The starting design is a 125-residue nanobody set against a mostly helical face of its target, a putative bacterial pterin-4-alpha-carbinolamine dehydratase. All structures and outcomes here are computed predictions, not measurements of binding.

Target: MNRLSPDEITLHMEQIHGWTRQGEALCKTYKLSGFPAAIAFVTQIGFLAEAAGHHPDIDIRYNKVTLTLTTHDAGGLTMKDFALAAAADEAMG

Starting nanobody: QVQLQESGGGLVQPGGSLRLSCAASGFTISLYRMGWFRQAPGKEREFVAASIEALNRTNYADSVKGRFTISTDNAKNTVYLQMNSLNSGDTAVYYCAATLTLSLTLRRPEEFSYWGQGTQVTVSS

Folding the sequences together gives this model.
Amino acid sequence: MNRLSPDEITLHMEQIHGWTRQGEALCKTYKLSGFPAAIAFVTQIGFLAEAAGHHPDIDIRYNKVTLTLTTHDAGGLTMKDFALAAAADEAMG
Amino acid sequence: QVQLQESGGGLVQPGGSLRLSCAASGFTISLYRMGWFRQAPGKEREFVAASIEALNRTNYADSVKGRFTISTDNAKNTVYLQMNSLNSGDTAVYYCAATLTLSLTLRRPEEFSYWGQGTQVTVSS
Repeated sequence: MNRLSPDEITLHMEQIHGWTRQGEALCKTYKLSGFPAAIAFVTQIGFLAEAAGHHPDIDIRYNKVTLTLTTHDAGGLTMKDFALAAAADEAMG
Repeated sequence: QVQLQESGGGLVQPGGSLRLSCAASGFTISLYRMGWFRQAPGKEREFVAASIEALNRTNYADSVKGRFTISTDNAKNTVYLQMNSLNSGDTAVYYCAATLTLSLTLRRPEEFSYWGQGTQVTVSS
């Protein structure tokens, strides 16, 4: 999977909301209604990630879930990171 | 300059097969979401298939599921539609389409920004 150029990253950042860049990664924290909802969301992300063959780092703090996405083999961000970010947003909605 | 050129349409008997090709230029198809639509005379343009390579996802209209397969060849920058077990209901102009949108609802024509000129597929009984 090809590492995205700065212009491509800028374009796709405009299509996802609440995501920030932290180095060569995308990061977003979701606040759920409670711990069961947080676990359910993580389970949905797990199925989406496995189907895509691309997996985020997932951190769960009670009702807050933080997803971190990067493509390590590419040394940066790829379309897999942005596609999964958009899919995660849709799972919330 | 983004351009999509379909080919491979033609006349085929019921039960037959065709493979449509859509050659893309001016962009890299792996960075896009690619789809096929079709339009029969007097009807609205309808969704046929879409591919989201980054998520390993393909979507099909119910009417073609199991008979049609969308695929890509990134080296040739080309998207294909393999159409098997064709029937008279498949007669239409087939359009290749592309979009940069990250939407997962890739079934509506308005979600696509770039379109080819279409290729005619006719299934004669």

Residues are numbered sequentially along each chain, not by an antibody scheme. In the nanobody's CDR2, Ala54 rests on target Met79, Leu55 lies against target Ala83 and Leu84, and Asn56 hydrogen-bonds to the backbone of target Ala52. In CDR3, the backbones of Leu100 and Leu102 hydrogen-bond to target Gln15. Leu102 also nestles against target Gln15 and Ala86, and Leu104 against target Ala87 and Glu90.

Every edit is to the nanobody. Each variant is made from the parent, the best design so far, and compared with it.

## Variant 1: position 102

Leu102Ser gives a poorer predicted binder, and the model finds no reliable placement for it. Serine could still offer a backbone hydrogen bond to target Gln15, but is too small and polar to replace leucine against target Ala86. The nonpolar side chain probably matters in its own right.

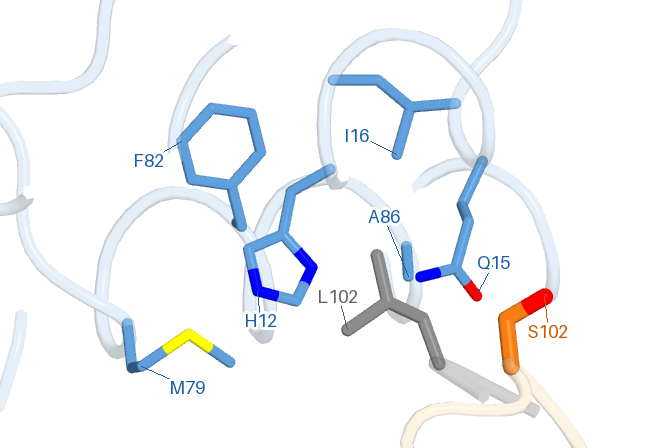
Leu102Ser overlaid on the parent's pose near target Gln15, Phe82 and Ala86, with the old side chain gray, the new one orange and target residues blue. Dashes in these pictures mark polar contacts in a single prediction; only those that persist from model to model count as bonds in the text.

## Variant 2: positions 31, 33 and 56

With Leu31Val, Arg33Ala and Asn56Gly, the predicted effect is negative. The two CDR1 residues only graze the target in the parent, whereas Asn56 hydrogen-bonds to it. Losing that amide may explain the uncertain placement, though the three edits cannot be separated.

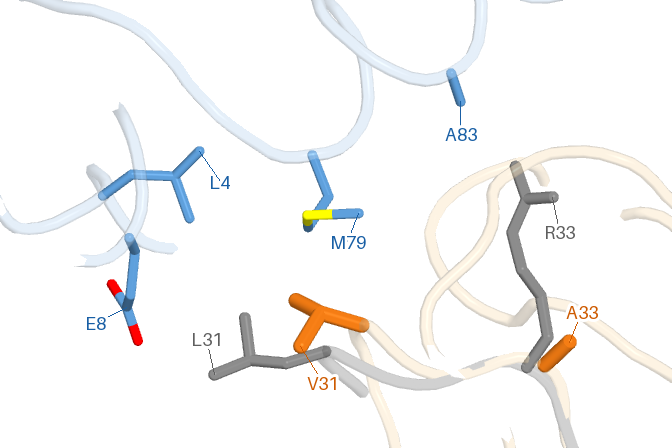
Leu31Val and Arg33Ala overlaid on the parent's pose beside target Leu4, Glu8, Met79 and Ala83.

## Variant 3: position 56

Asn56Leu alone is predicted to bind more weakly, with no dependable pose. Leucine is close to asparagine in size, but its side chain cannot hydrogen-bond to the backbone of target Ala52. This suggests that the site needs a polar partner.

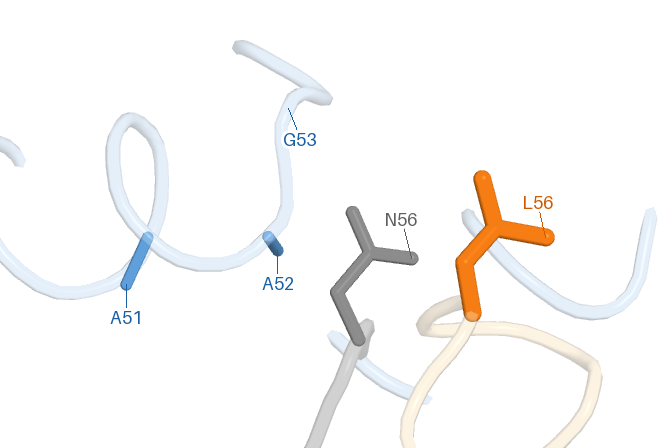
Asn56Leu beside target Ala51, Ala52 and Gly53.

## Variant 4: positions 54, 100 and 102

Ala54Leu, Leu100Thr and Leu102Pro together bring a predicted loss, and the pose becomes uncertain. The edits add bulk against target Met79 and alter both residues bonded to target Gln15. Proline, which lacks a backbone NH and restricts the loop's shape, is one plausible cause.

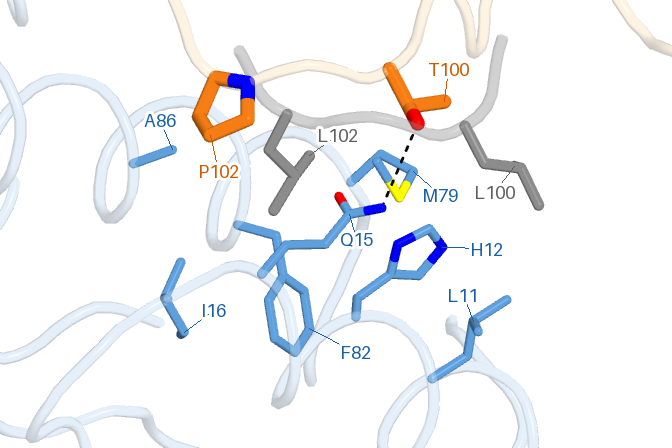
Leu102Pro and Leu100Thr near target His12, Gln15 and Ala86.

## Variant 5: position 31

Leu31Gln yields a better predicted binder and becomes the parent. Leucine only brushes target Leu4, Glu8 and Met79, while glutamine settles against Met79. Its slender, polar-tipped chain may suit a spot where nonpolar and charged residues meet. In this parent, Asn56 bonds to the backbone of target Ala51, Ala54 also reaches target Lys80, and Leu100 lies against target His12.

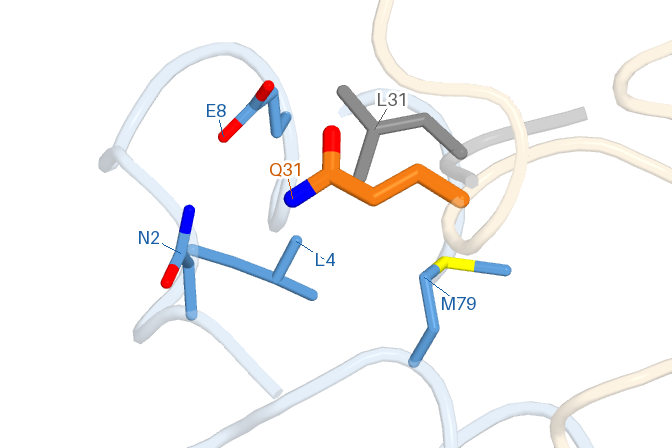
Leu31Gln among target Asn2, Leu4, Glu8 and Met79.

## Variant 6: positions 30, 54 and 101

The combination of Ser30Ile, Ala54Leu and Thr101Arg is predicted to bind more weakly, despite several new contacts. Ile30 and Leu54 meet target Met1, Leu54 trades target Lys80 for Ala83, and Gln31 hydrogen-bonds to target His12. Arg101, like threonine, only skims target Gln15.

However, Asn56 loses its bond to target Ala51, and Leu100 and Leu102 lose theirs to Gln15. The added bulk may shift the nanobody, at a cost the new contacts do not repay.

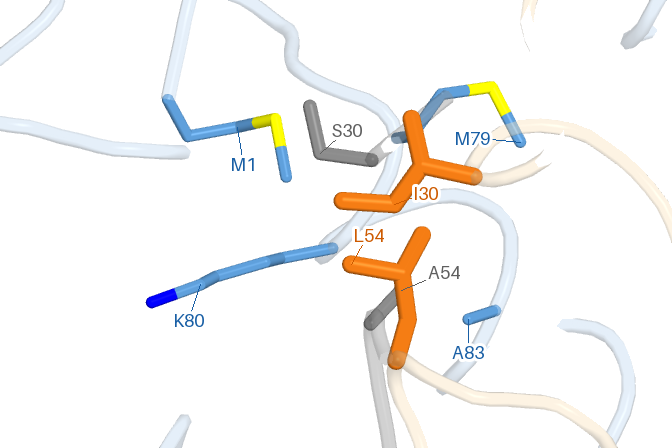
Ala54Leu and Ser30Ile near target Met1, Met79, Lys80 and Ala83.

## Variant 7: positions 31, 55 and 102

Gln31Phe, Leu55Trp and Leu102Gln cause a large predicted loss, leaving no trustworthy pose. Tryptophan may be too large for the space by target Ala83 and Leu84, while glutamine brings a polar group to target Ala86. The contact of Gln31 with target Met79 is also at stake.

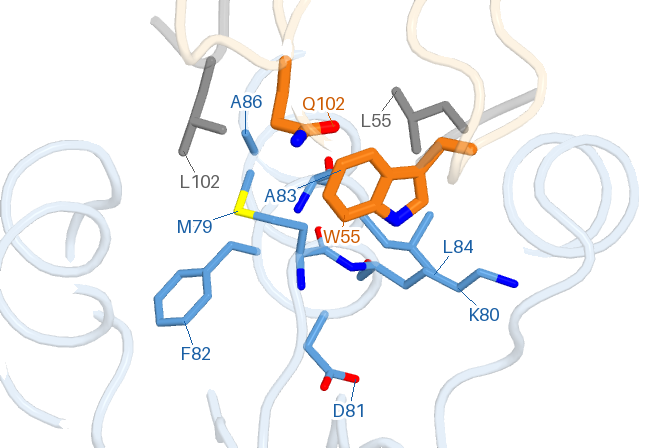
Leu55Trp and Leu102Gln overlaid on the parent's pose near target Ala83, Leu84 and Ala86.

## Variant 8: positions 31, 33 and 105

Carrying Gln31Leu, Arg33Leu and Thr105Ser, this variant is a much poorer predicted binder and cannot be placed reliably. It undoes the favorable edit beside target Met79. Yet Arg33 merely grazes target Ala83 and Thr105 has no stable contact, so the contacts do not explain a loss this large.

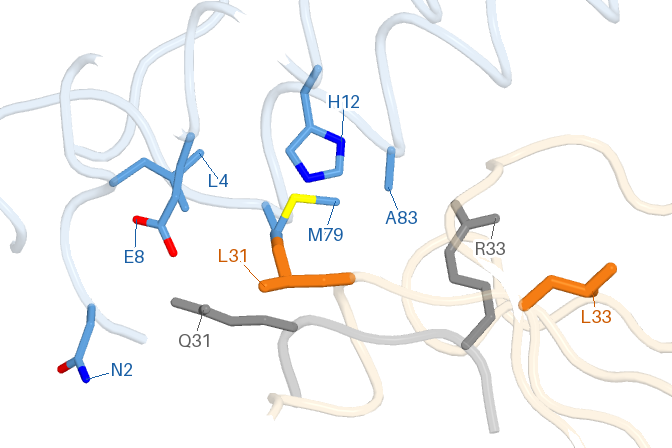
Gln31Leu and Arg33Leu near target Glu8, His12, Met79 and Ala83.

## Variant 9: positions 31, 33 and 101

Gln31Leu, Arg33Ile and Thr101Arg leave predicted binding about level, and the parent stays. Leu31 lies against target Met79 and makes a backbone hydrogen bond to target His12, so leucine is workable here. Ile33 has no lasting contact and Arg101 stays marginal.

CDR3 loses both backbone bonds to target Gln15, but Ser103 and the Leu104 backbone now bond to target Glu90, and Leu102 reaches target Phe82. These changes may roughly cancel.

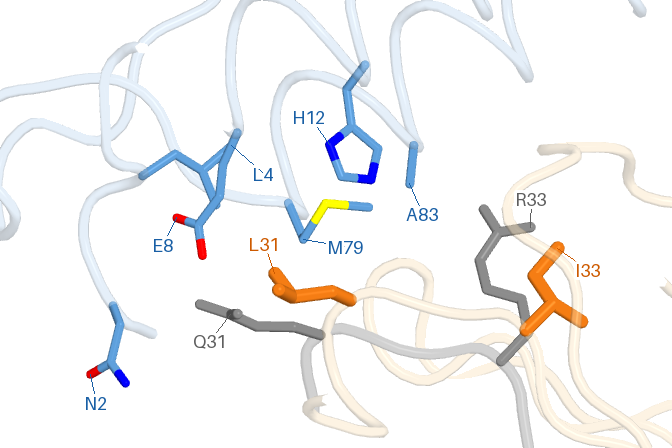
Gln31Leu and Arg33Ile near target His12, Met79 and Ala83.

## Variant 10: positions 56, 100 and 102

For Asn56Ile, Leu100His and Leu102Trp, the predicted effect is strongly negative, with no settled pose. Isoleucine removes the amide facing target Ala51, and two rings replace the leucines bonded to target Gln15. Either lost hydrogen bonding or crowding could be responsible.

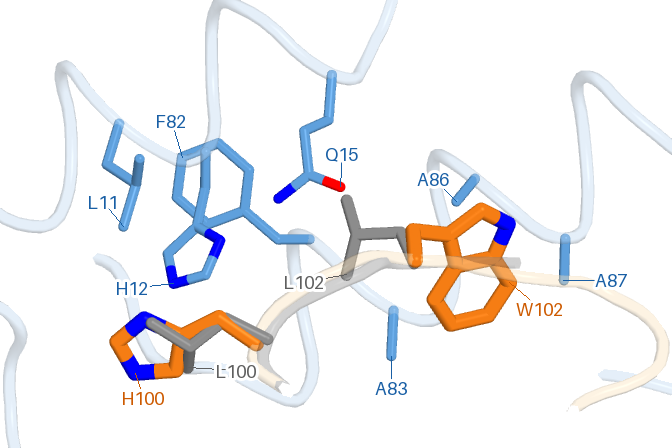
Leu102Trp and Leu100His overlaid on the parent's pose near target His12, Gln15 and Ala86.

## Variant 11: position 100

Leu100Phe on its own is a poorer predicted binder, and its position on the target is uncertain. Leucine fits against target His12 while its backbone bonds to target Gln15. Phenylalanine is also nonpolar, so the likely problem is the size and shape of its rigid ring.

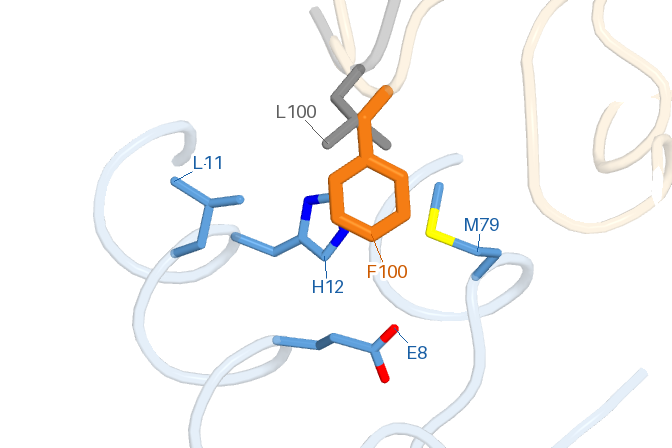
Leu100Phe among target Glu8, Leu11, His12 and Met79.

## Variant 12: positions 30, 57 and 102

Ser30Gly, Arg57Thr and Leu102Arg are together predicted to weaken binding greatly, and no clear pose emerges. Ser30 and Arg57 make only glancing contact with target Met1 and Leu48, respectively. Suspicion therefore falls on Arg102, which brings a long, charged chain to leucine's place beside target Ala86.

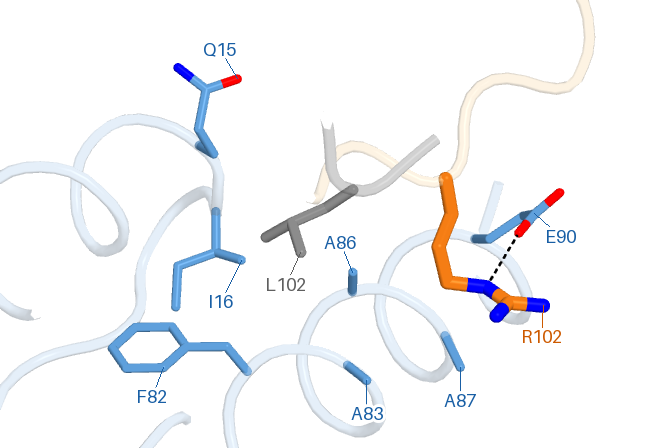
Leu102Arg near target Gln15, Phe82, Ala86 and Glu90.

## Variant 13: positions 54, 55 and 102

A large predicted loss follows Ala54Met, Leu55Phe and Leu102Asp. Both CDR2 residues grow where they already meet the helix running through target Met79 and Leu84, and aspartate puts a charge by target Ala86. Any of these could account for the unresolved pose.

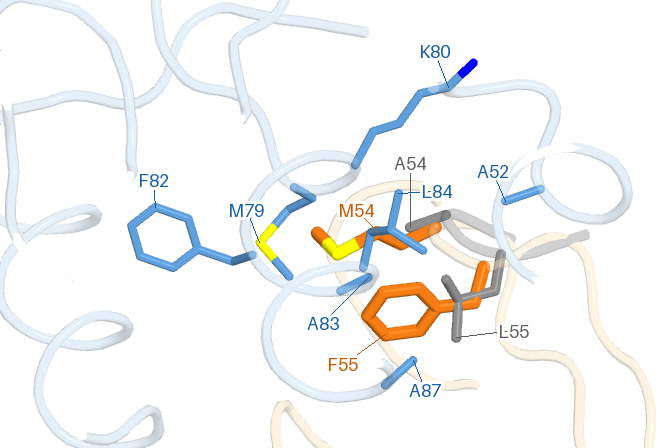
Leu55Phe and Ala54Met overlaid on the parent's pose near target Met79, Lys80, Ala83 and Leu84.

## Variant 14: positions 103, 104 and 112

With Ser103Gly, Leu104Met and Phe112Tyr, the nanobody is predicted to bind more tightly, and all three edits carry forward. Met104 keeps leucine's contacts with target Ala87 and Glu90, Gly103 lightly brushes Glu90, and Tyr112 has no stable target contact. The unchanged Leu102 now also meets target Phe82. Glycine's backbone freedom and methionine's pliable chain may help CDR3 settle, but no edit can be credited alone.

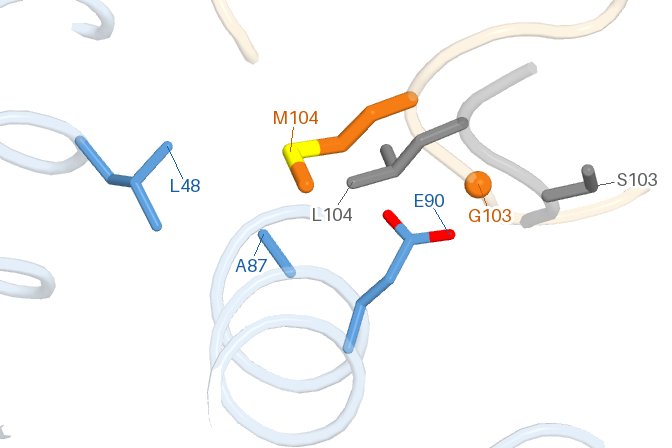
Leu104Met and Ser103Gly near target Leu48, Ala87 and Glu90.

## Variant 15: positions 100, 101 and 102

Leu100Phe, Thr101Ile and Leu102Phe make a far poorer predicted binder with no credible placement. Phe100 is already unfavorable alone, and a second ring must now fit among target Gln15, Phe82 and Ala86. Greater nonpolar area appears to be no substitute for shape.

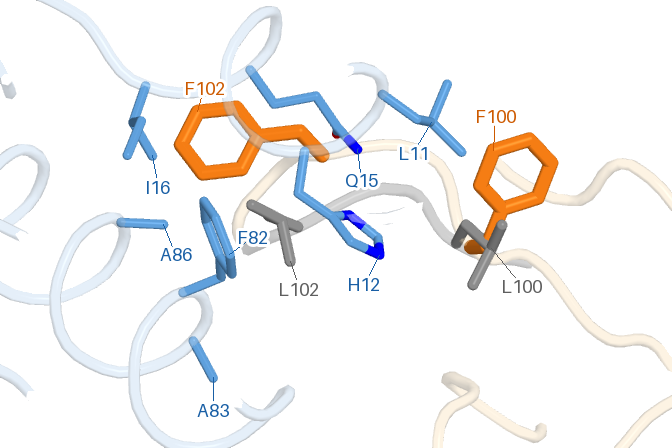
Leu102Phe and Leu100Phe overlaid on the parent's pose near target His12, Gln15, Phe82 and Ala86.

## Variant 16: positions 54, 56 and 104

The predicted effect of Ala54Leu, Asn56Tyr and Met104Thr is a steep loss, with the pose left in doubt. Leucine adds bulk by target Met79, tyrosine replaces the compact amide at target Ala51 and Ala52, and threonine shortens the reach toward target Ala87. Their separate costs are unknown.

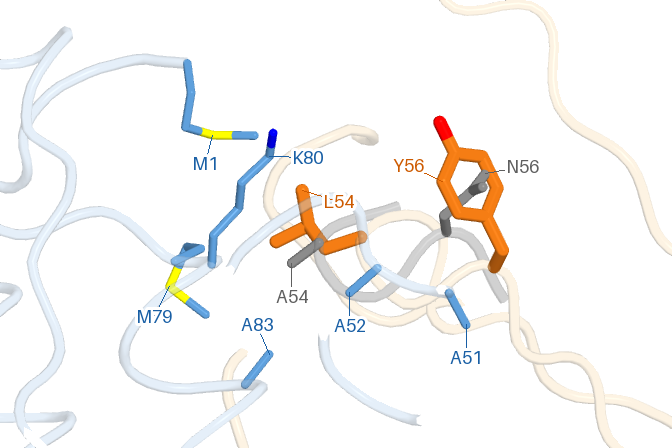
Ala54Leu and Asn56Tyr near target Ala51, Ala52, Met79 and Lys80.

## Variant 17: position 55

Leu55Ile is predicted to bind much more weakly, and the model cannot place it with confidence. The two residues are isomers, but isoleucine branches next to the backbone. That may spoil the fit against target Ala83 and Leu84 or strain the CDR2 loop, so even a conservative edit can be costly.

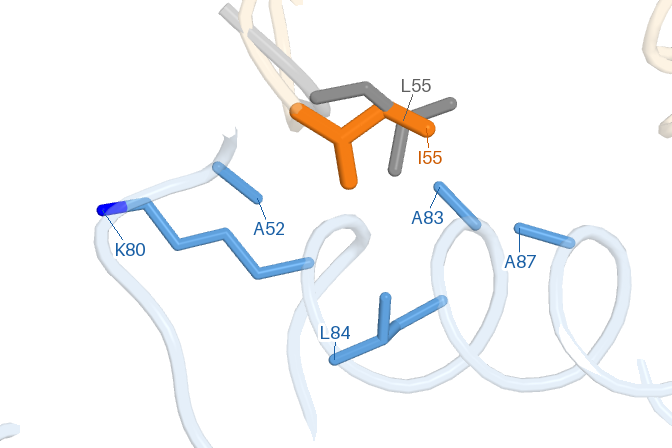
Leu55Ile beside target Lys80, Ala83, Leu84 and Ala87.

## Variant 18: positions 56, 101 and 102

Asn56Ser, Thr101Glu and Leu102Val produce a large predicted loss and no firm pose. Serine may be too short to reach the backbone of target Ala51, and valine too short to cover target Phe82 and Ala86. Glutamate also adds a charge near target Gln15, with an effect that cannot be isolated.

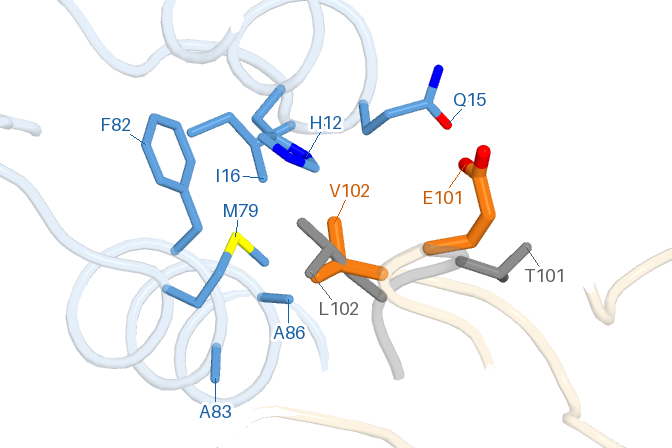
Leu102Val and Thr101Glu near target Gln15, Phe82 and Ala86.

## Variant 19: positions 33, 101 and 105

Arg33Pro, Thr101Arg and Thr105Gly give a far better predicted binder, and all are kept. Pro33 gives up arginine's faint contacts with target Met79 and Ala83, Arg101 only skims target Gln15, and Gly105 has no lasting contact. The new interactions come from the unchanged Tyr32, which hydrogen-bonds to target Glu8 and rests on Met79. Ala54 loses target Lys80, and Leu100 loses target His12.

Proline may reshape CDR1 so as to present its neighbor, though no variant tests it alone. Unlike in variants 6 and 9, Arg101 here coexists with both backbone bonds to Gln15.

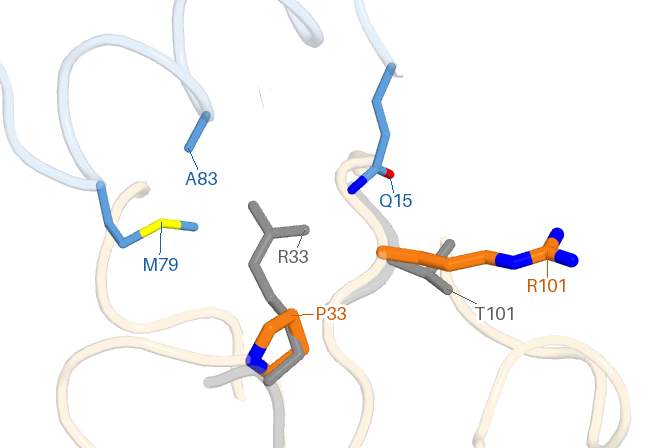
Thr101Arg and Arg33Pro near target Gln15, Met79 and Ala83.

## The resulting design

Variant 19 is the best design overall, with a confidently modelled interface and much tighter predicted binding than the start. It carries Leu31Gln, Arg33Pro, Thr101Arg, Ser103Gly, Leu104Met, Thr105Gly and Phe112Tyr.

Final nanobody: QVQLQESGGGLVQPGGSLRLSCAASGFTISQYPMGWFRQAPGKEREFVAASIEALNRTNYADSVKGRFTISTDNAKNTVYLQMNSLNSGDTAVYYCAATLRLGMGLRRPEEYSYWGQGTQVTVSS

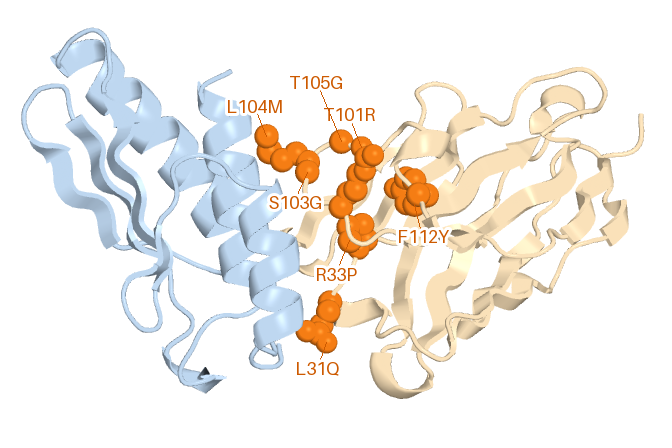
The whole final complex, with the target pale blue, the nanobody pale orange and side chains that differ from the start as orange spheres.

## What this target wants

The predictions favor aliphatic side chains along the target's alanine-rich helix: Leu55 over target Ala83, Leu84 and Ala87; Leu102 over target Phe82 and Ala86; and Met104, or the earlier leucine, over target Ala87 and Glu90. In the final model, Met104 also reaches target Leu48, and Leu100 lies against target Leu11. Target Met79 is covered by Gln31, Tyr32 and the small Ala54.

Hydrogen bonds surround this core. They join Asn56 to the backbone of target Ala51, Tyr32 to target Glu8, the Leu100 and Leu102 backbones to target Gln15, and the Met104 backbone to target Glu90.

The predictions disfavor replacing Leu55, Asn56, Leu100 or Leu102, each of which suffers from a single edit. Every variant that enlarges Ala54 also fares worse, though always with other edits present. The predicted gains come from around these anchors, through glutamine at position 31 and grouped loop edits that leave the central side chains and their hydrogen bonds in place.